An arginine on one strand of a DUF995 domain-containing protein from Hyphomicrobiales offered an antibody both a positive charge to pair with and a long side chain to lie against. Nearby were a hydrophobic patch, a short loop and a pair of aspartates.

The target sequence was: MTILTKDMLAIIMIGTTHVVDMGGKSAFVHYETADRAHMLLPDGTRFHGLWTLQDDGYKVEWQDGPTGSWKLDHAPGAIDYVDATGIVRGRISRIDFGDPESLAA

The starting antibody Fv was: VH: QVQLVQSGAEVKKPGASVKVSCKASGYTFTNYLIHWVRQAPGQGLEWMGYINIKYGIINYHQNFKDRVTMTRDTSISTAYMELSRLRSDDTAVYYCARQDTRSIKNQGMDPWGQGTTVTVSS VL: DIVMSQSPSSLSASVGDRVTITCKSSQSFSYFFDDSYELAWYQQKPGKSPKLLIYWADELDSGVPDRFSGSGSGTDFTLTISSLQPEDFATYYCQQYSDGVTFGQGTKLEIK

This is the structural model for those sequences.
Amino acid sequence: MTILTKDMLAIIMIGTTHVVDMGGKSAFVHYETADRAHMLLPDGTRFHGLWTLQDDGYKVEWQDGPTGSWKLDHAPGAIDYVDATGIVRGRISRIDFGDPESLAA
Amino acid sequence: QVQLVQSGAEVKKPGASVKVSCKASGYTFTNYLIHWVRQAPGQGLEWMGYINIKYGIINYHQNFKDRVTMTRDTSISTAYMELSRLRSDDTAVYYCARQDTRSIKNQGMDPWGQGTTVTVSS
Amino acid sequence: DIVMSQSPSSLSASVGDRVTITCKSSQSFSYFFDDSYELAWYQQKPGKSPKLLIYWADELDSGVPDRFSGSGSGTDFTLTISSLQPEDFATYYCQQYSDGVTFGQGTKLEIK
Repeated sequence: MTILTKDMLAIIMIGTTHVVDMGGKSAFVHYETADRAHMLLPDGTRFHGLWTLQDDGYKVEWQDGPTGSWKLDHAPGAIDYVDATGIVRGRISRIDFGDPESLAA
Repeated sequence: QVQLVQSGAEVKKPGASVKVSCKASGYTFTNYLIHWVRQAPGQGLEWMGYINIKYGIINYHQNFKDRVTMTRDTSISTAYMELSRLRSDDTAVYYCARQDTRSIKNQGMDPWGQGTTVTVSS
Repeated sequence: DIVMSQSPSSLSASVGDRVTITCKSSQSFSYFFDDSYELAWYQQKPGKSPKLLIYWADELDSGVPDRFSGSGSGTDFTLTISSLQPEDFATYYCQQYSDGVTFGQGTKLEIK
């Protein structure tokens, strides 16, 4: 099990959309650029924000939403979103290149 | 079988320290938080803090942060809580309790240790 | 801290009764701004450790009888026992685990 470092995070995040399982519901997070991100929550709520890569994680500041620090934890068959306290908050079920959900619009 | 086994009862004088151990078995110790919760006689449950075993991240409740230290030793699957500068109102049963960090719908605290009675008297 | 207030502080009921215990938080703590809440209910019998009954507000823990159920949203949560049994004599606690941890003060259930 391995916390993804900055170079690996850049590869898996920038220009992709993560489909994140949140207890049977899905959220969508699109990392449009190296510093802009967009999220669609299961209830249809949308967020737009700024994010910054760090050595072994990233920080995100959602407009009209929370600021958070995150890590991605990789194991065979699973990549987990881990919050600043070390608690898994979501599990990636799919990574799409681009913005198929048009989250940046 | 998943269980948490705590160290035995302690009798202390005011001003002393106590260190309670919590030995885990039957599960992957590093995938969980260990919480510490106390209960004074006839009173409710009071959360003291937790330690994330994998990362060593600690969150102390503000009321205890100046007196409590939470540690772990992953080689023996054991968590520790040390409370210093004891006073009579620290007399309580001290519990450790586990919380899953890897389930999407993470549970509350399950299981709990059997409790450790700490009596502080002059 | 998010304050969790339980009511009633104690109650007496007969075997077979439907019992409802409420828990009110000082502020909402919804997970990801929906109706998902990191809220748990515990049963504690005299001299014993607490036992998890309900987590995520309405998820029944494994091995817990289905006469127990949880519900609620916003700041108002309930634990319901649909048909009270003699072994349900205990103190019940609600707990939020979204922003640190806060327990309610407890509800003592006595069986008539």

All structures and outcomes here were predicted by computer, and none was checked in the laboratory. Antibody residues carry H: or L: for the heavy or light chain, target residues have no prefix, and numbering runs sequentially along each chain. Each mutant was made from, and compared with, the best design so far, called the incumbent.

The first mutant, with arginine in place of L:Tyr31 in CDR-L1, ranked about level with the start and was not kept. Like the tyrosine, the arginine lay against Arg89 and hydrogen-bonded to its backbone. Preserving those contacts may have been enough, despite the neighboring like charges and some lost heavy-chain contacts with Thr85 and Val88.

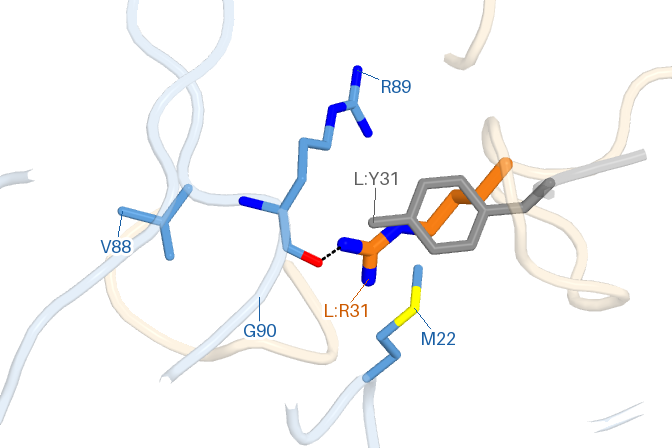
Arginine in place of L:Tyr31 near Met22 and Arg89, with the old side chain gray, the new one orange and target residues blue. In every panel, a dashed line is a polar contact in that particular model; the text counts only contacts that most of the models share.

Aspartate in place of L:Glu38, also in CDR-L1, gave a poorer predicted binder. The glutamate had formed a salt bridge with Arg89, whereas the mutant had no reliable pose. Aspartate has the same charge but is one carbon shorter, so it may have lacked the reach.

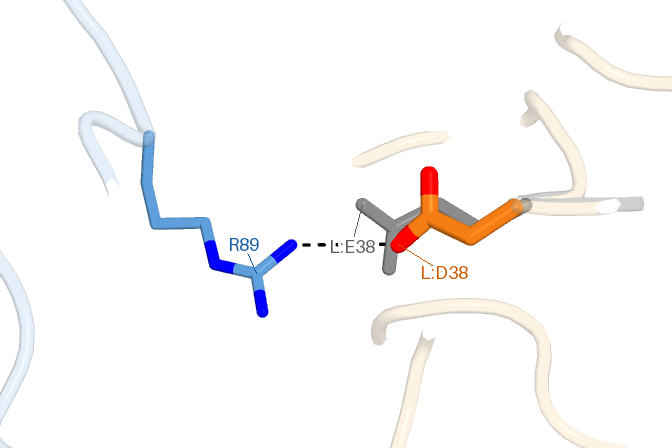
Aspartate in place of L:Glu38, shown with Arg89.

With tryptophan in place of H:Asn106 in CDR-H3, the design ranked lower. The asparagine had only grazed Ile87 and Arg89. A bulky indole may not have fitted there, though the modelled pose was too uncertain to tell.

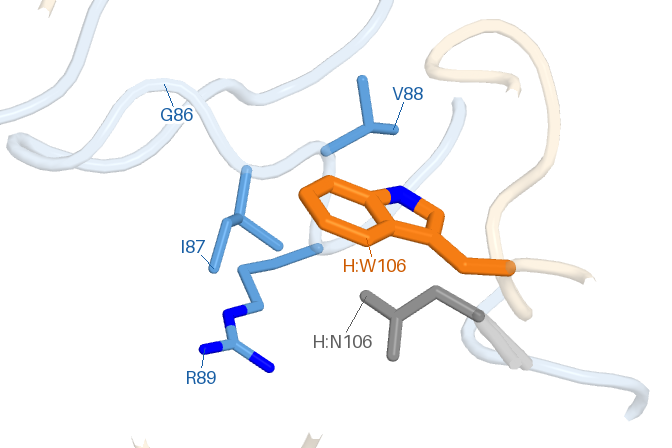
Tryptophan in place of H:Asn106, beside the stretch from Gly86 to Arg89.

Arginine in place of L:Ser30 in CDR-L1 ranked far higher, and this mutant became the incumbent. The serine had made no consistent target contact, and the arginine merely brushed Asp43. Its neighbors shifted, however: L:Phe32 gained Phe47, while L:Phe33 traded Phe47 and Pro66 for Met22 and Trp70. Attraction to Asp43 may have helped, but the reseating of these rings in the hydrophobic patch seemed a likelier source of so large a gain.

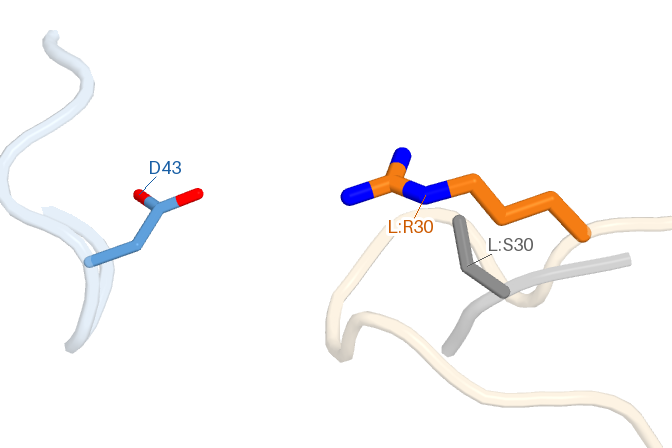
Arginine in place of L:Ser30, shown with Asp43.

Further along that loop, arginine in place of L:Ser36 left the ranking essentially unchanged and was not retained. Neither side chain engaged the target steadily. The heavy chain gained contacts with Asp73 and Val88 and lost others with Thr85 and Ile87, to no clear net effect.

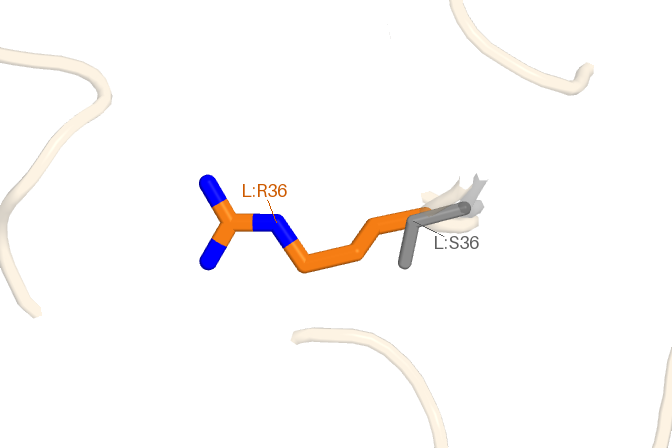
Arginine in place of L:Ser36, with no target residue near enough to draw.

Tyrosine in place of H:Ile104 in CDR-H3 roughly tied with the incumbent, so isoleucine stayed. It had rested against Met22, Gly23, Arg89 and Gly90, of which the tyrosine kept only Gly23. New hydrogen bonds between H:Ser103 and the Val88 backbone may have made up the difference.

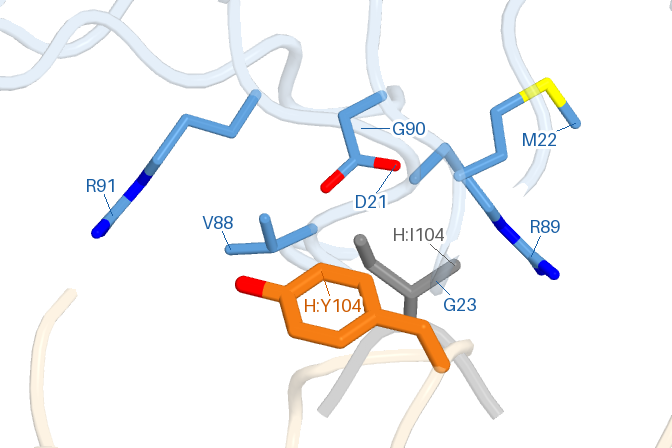
Tyrosine in place of H:Ile104, among target residues including Met22, Gly23, Arg89 and Gly90.

Tyrosine in place of H:Leu33 in CDR-H1 was predicted to destabilize the complex severely. The leucine had lightly touched Thr85 and Ile87, and the mutant could not be placed with confidence. Light contact need not mean spare room, and the larger ring may have crowded this target loop.

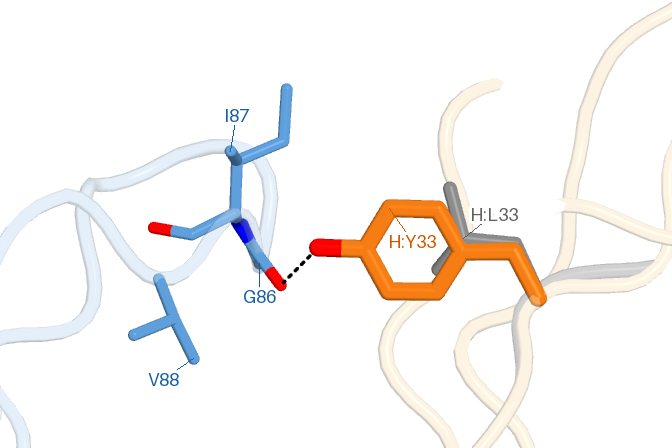
Tyrosine in place of H:Leu33 near Gly86, Ile87 and Val88, with the old binder laid onto the new pose.

The mutant with glutamate in place of L:Tyr31 ranked lower. It formed a salt bridge with Arg89 but gave up the tyrosine's packing against that residue, and H:Ile104 lost its own contact with Arg89. Since arginine at this position had kept the packing and been tolerated, covering Arg89 appeared to matter more here than complementing its charge.

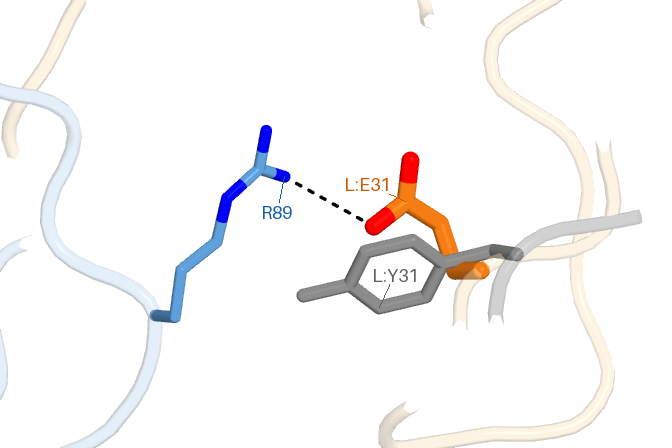
Glutamate in place of L:Tyr31, shown with Arg89.

Valine in place of H:Ser103 in CDR-H3 made a poorer predicted binder. Both residues only skimmed Val88, so the contacts did not explain the drop.

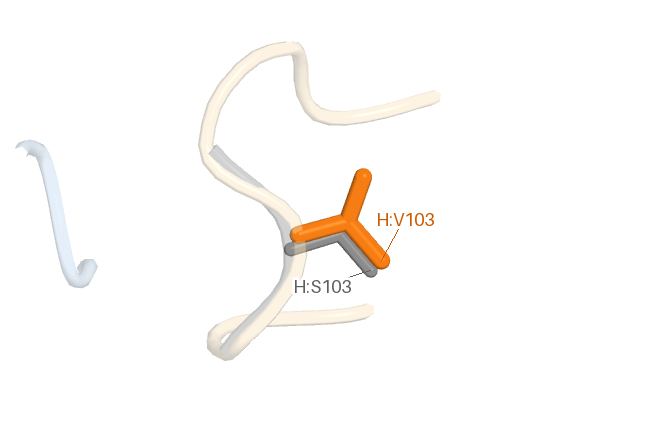
Valine in place of H:Ser103, with no target residue close enough to show.

Phenylalanine in place of H:Tyr55 in CDR-H2 was predicted to stabilize the complex and was carried forward. The ring still lay against Ile3 and Gly86, but no longer touched Val82 or hydrogen-bonded to Asp73. Meanwhile H:Arg102 gained a salt bridge with Asp73 and packing against Val88. Removing the hydroxyl may have freed the aspartate for a charged partner.

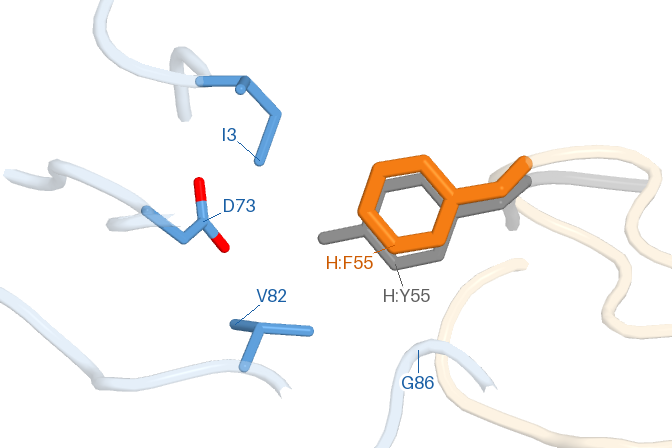
Phenylalanine in place of H:Tyr55, with Ile3, Asp73, Val82 and Gly86.

Tried again on this new incumbent, arginine in place of L:Ser36 ranked far lower. The position still made no lasting target contact, yet H:Arg102 lost its salt bridge with Asp73 and its backbone hydrogen bond to Arg91, and H:Ile104 left Gly90. The harm seemed indirect, and may have differed from the earlier attempt because there was now an H:Arg102 bridge to Asp73 to lose.

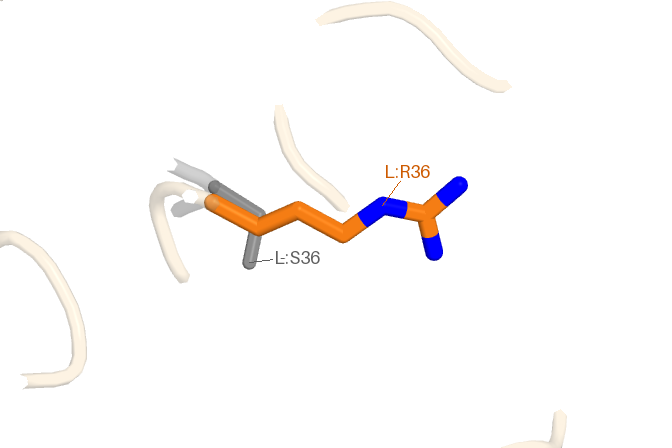
Arginine in place of L:Ser36, with no target residue within drawing distance.

Glutamine in place of H:Ile57 in CDR-H2 was predicted to destabilize the complex. Packing against Thr85 gave way to hydrogen bonds with the backbone of Ala84 and Gly86, and the bond from the H:Arg102 backbone to Arg91 disappeared. Polar groups must shed water to pair up, so the new bonds may not have repaid the lost nonpolar contact.

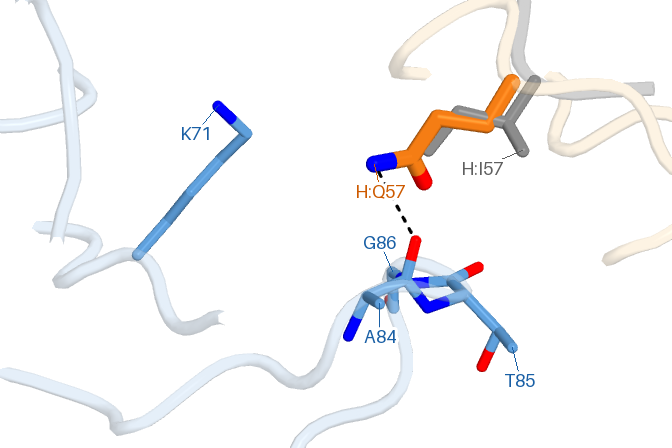
Glutamine in place of H:Ile57, near Ala84, Thr85 and Gly86.

Arginine in place of H:Lys54, in the same loop, produced a better predicted binder and the next incumbent. It preserved the lysine's salt bridge with Asp73 and added packing against Met1. The longer side chain, with its broad, flat tip, apparently served both purposes at once.

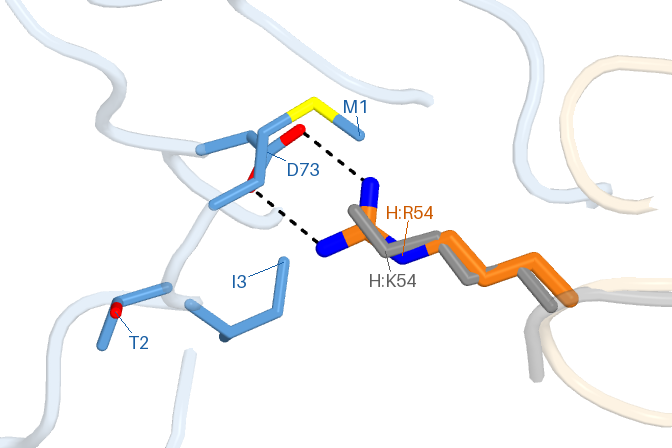
Arginine in place of H:Lys54, with Met1, Thr2, Ile3 and Asp73.

With valine in place of H:Phe55, the design ranked far lower. The phenylalanine had covered Ile3 and Gly86, while the mutant yielded no trustworthy pose. Valine is also hydrophobic, but was probably too short to span a surface that both aromatic residues had reached.

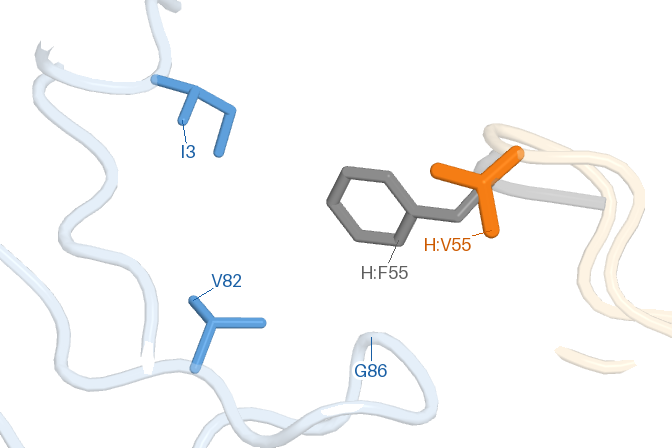
Valine in place of H:Phe55, with Ile3, Val82 and Gly86.

Phenylalanine in place of L:Glu38 made a much poorer predicted binder. The salt bridge with Arg89 was reduced to a glancing touch, and L:Phe32 came away from Leu41. Together with the aspartate result, this suggested that the position needed both negative charge and length.

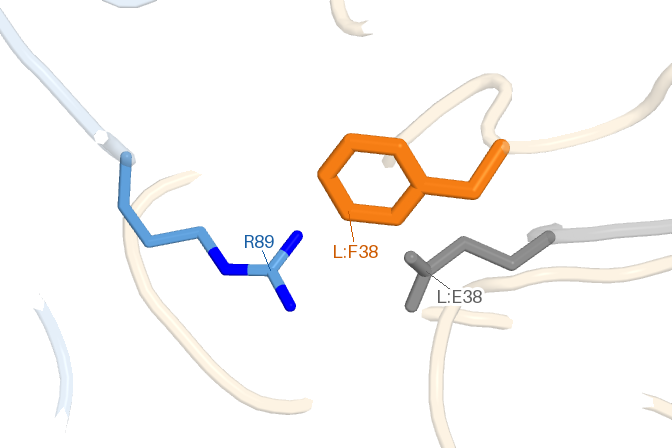
Phenylalanine in place of L:Glu38, shown with Arg89.

Arginine in place of L:Phe33 was predicted to destabilize the complex greatly. The ring had nestled against Met22, Leu41 and Trp70, whereas the arginine only grazed Asp43. Next door, L:Phe32 lost Met39, Phe47 and Pro66. A charged group was presumably ill suited to this greasy patch, and unsettled its neighbor too.

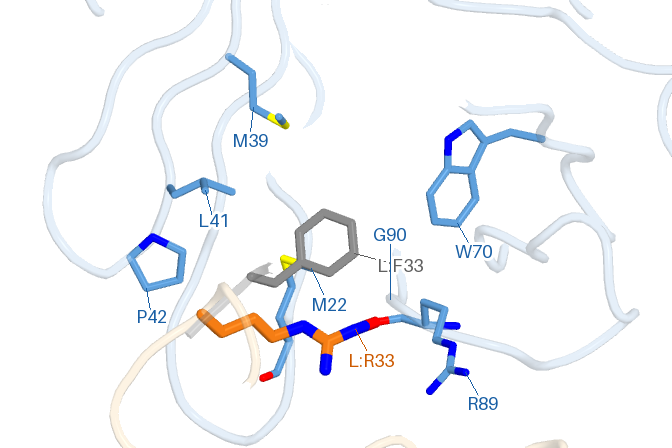
Arginine in place of L:Phe33, among target residues including Met22, Met39, Leu41 and Trp70.

Tyrosine in place of L:Phe33 ranked on a par with the incumbent and was not adopted. It kept the contacts with Met22, Leu41 and Trp70 and added Met39. The aromatic ring appeared to be what counted, with the hydroxyl making little difference.

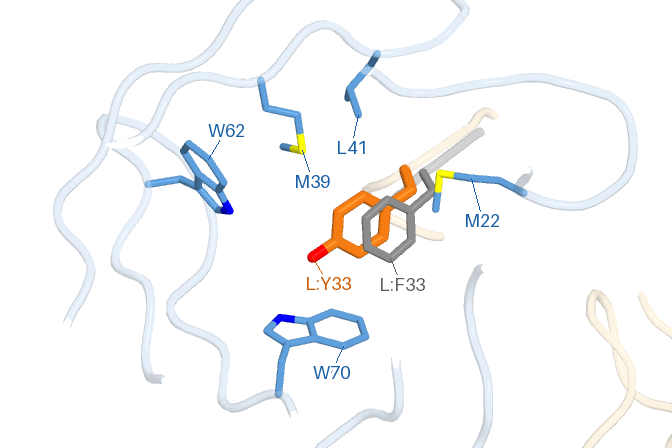
Tyrosine in place of L:Phe33, with Met22, Met39, Leu41, Trp62 and Trp70.

Lysine in place of H:Ile104 ranked far lower. Its packing moved from Asp21 and Met22 to Met22 and Gly23, while H:Arg102 lost its links to Asp73 and Arg91 and L:Phe32 lost Leu41. Because tyrosine had been tolerated earlier, positive charge near Arg89 and Arg91 was a more plausible cause than size.

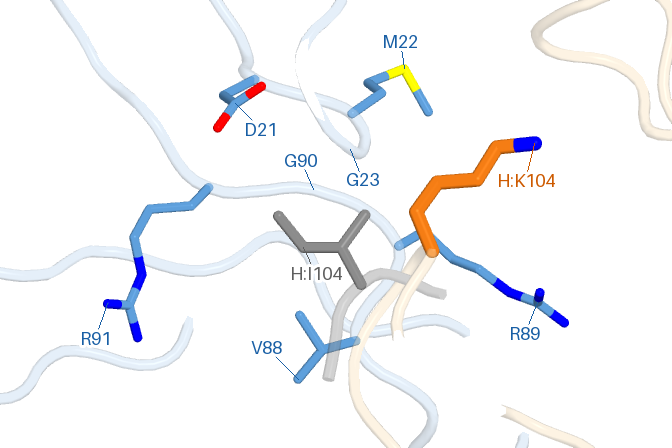
Lysine in place of H:Ile104, near Asp21 to Gly23 and Val88 to Arg91.

The best design overall carried three substitutions: arginine in place of L:Ser30, phenylalanine in place of H:Tyr55 and arginine in place of H:Lys54. It ranked far higher than the start, and its interface was predicted with confidence.

Its sequence was: VH: QVQLVQSGAEVKKPGASVKVSCKASGYTFTNYLIHWVRQAPGQGLEWMGYINIRFGIINYHQNFKDRVTMTRDTSISTAYMELSRLRSDDTAVYYCARQDTRSIKNQGMDPWGQGTTVTVSS VL: DIVMSQSPSSLSASVGDRVTITCKSSQSFRYFFDDSYELAWYQQKPGKSPKLLIYWADELDSGVPDRFSGSGSGTDFTLTISSLQPEDFATYYCQQYSDGVTFGQGTKLEIK

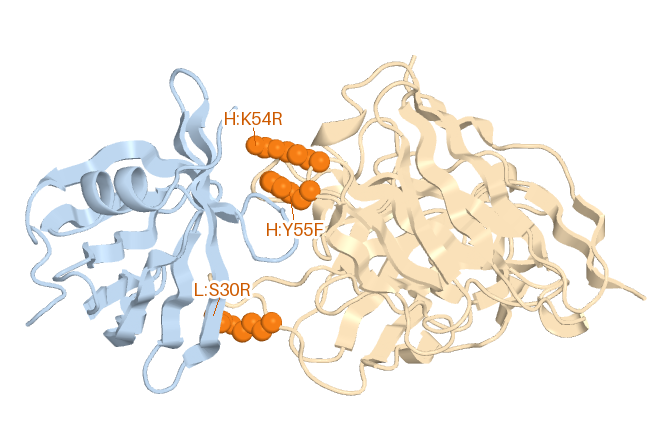
The whole final complex, with the target pale blue, the binder pale orange and side chains that differ from the start as orange spheres.

On the light chain, the predictions favored aromatic rings at L:32 and L:33 over the patch formed by Met22, Met39, Leu41, Phe47, Pro66 and Trp70, with arginine at L:30 near Asp43. Arg89 was best served by a glutamate at L:38 to pair with its charge and a side chain at L:31 able to lie along it.

On the heavy chain, they favored arginines at H:54 and H:102 facing Asp73, the latter also reaching Asp80, together with phenylalanine at H:55, nonpolar packing at H:57 and a sizeable uncharged residue at H:104. H:Asn52 and H:Thr101, never varied, hydrogen-bonded to the target backbone at Thr85, Gly86 and Val88. The predictions argued against large rings at H:33 and H:106, valine at H:55 or H:103, and positive charge at L:33, H:104 or, depending on the background, L:36. They also disfavored giving up the packing at L:31 or H:57 in exchange for a new salt bridge or hydrogen bond.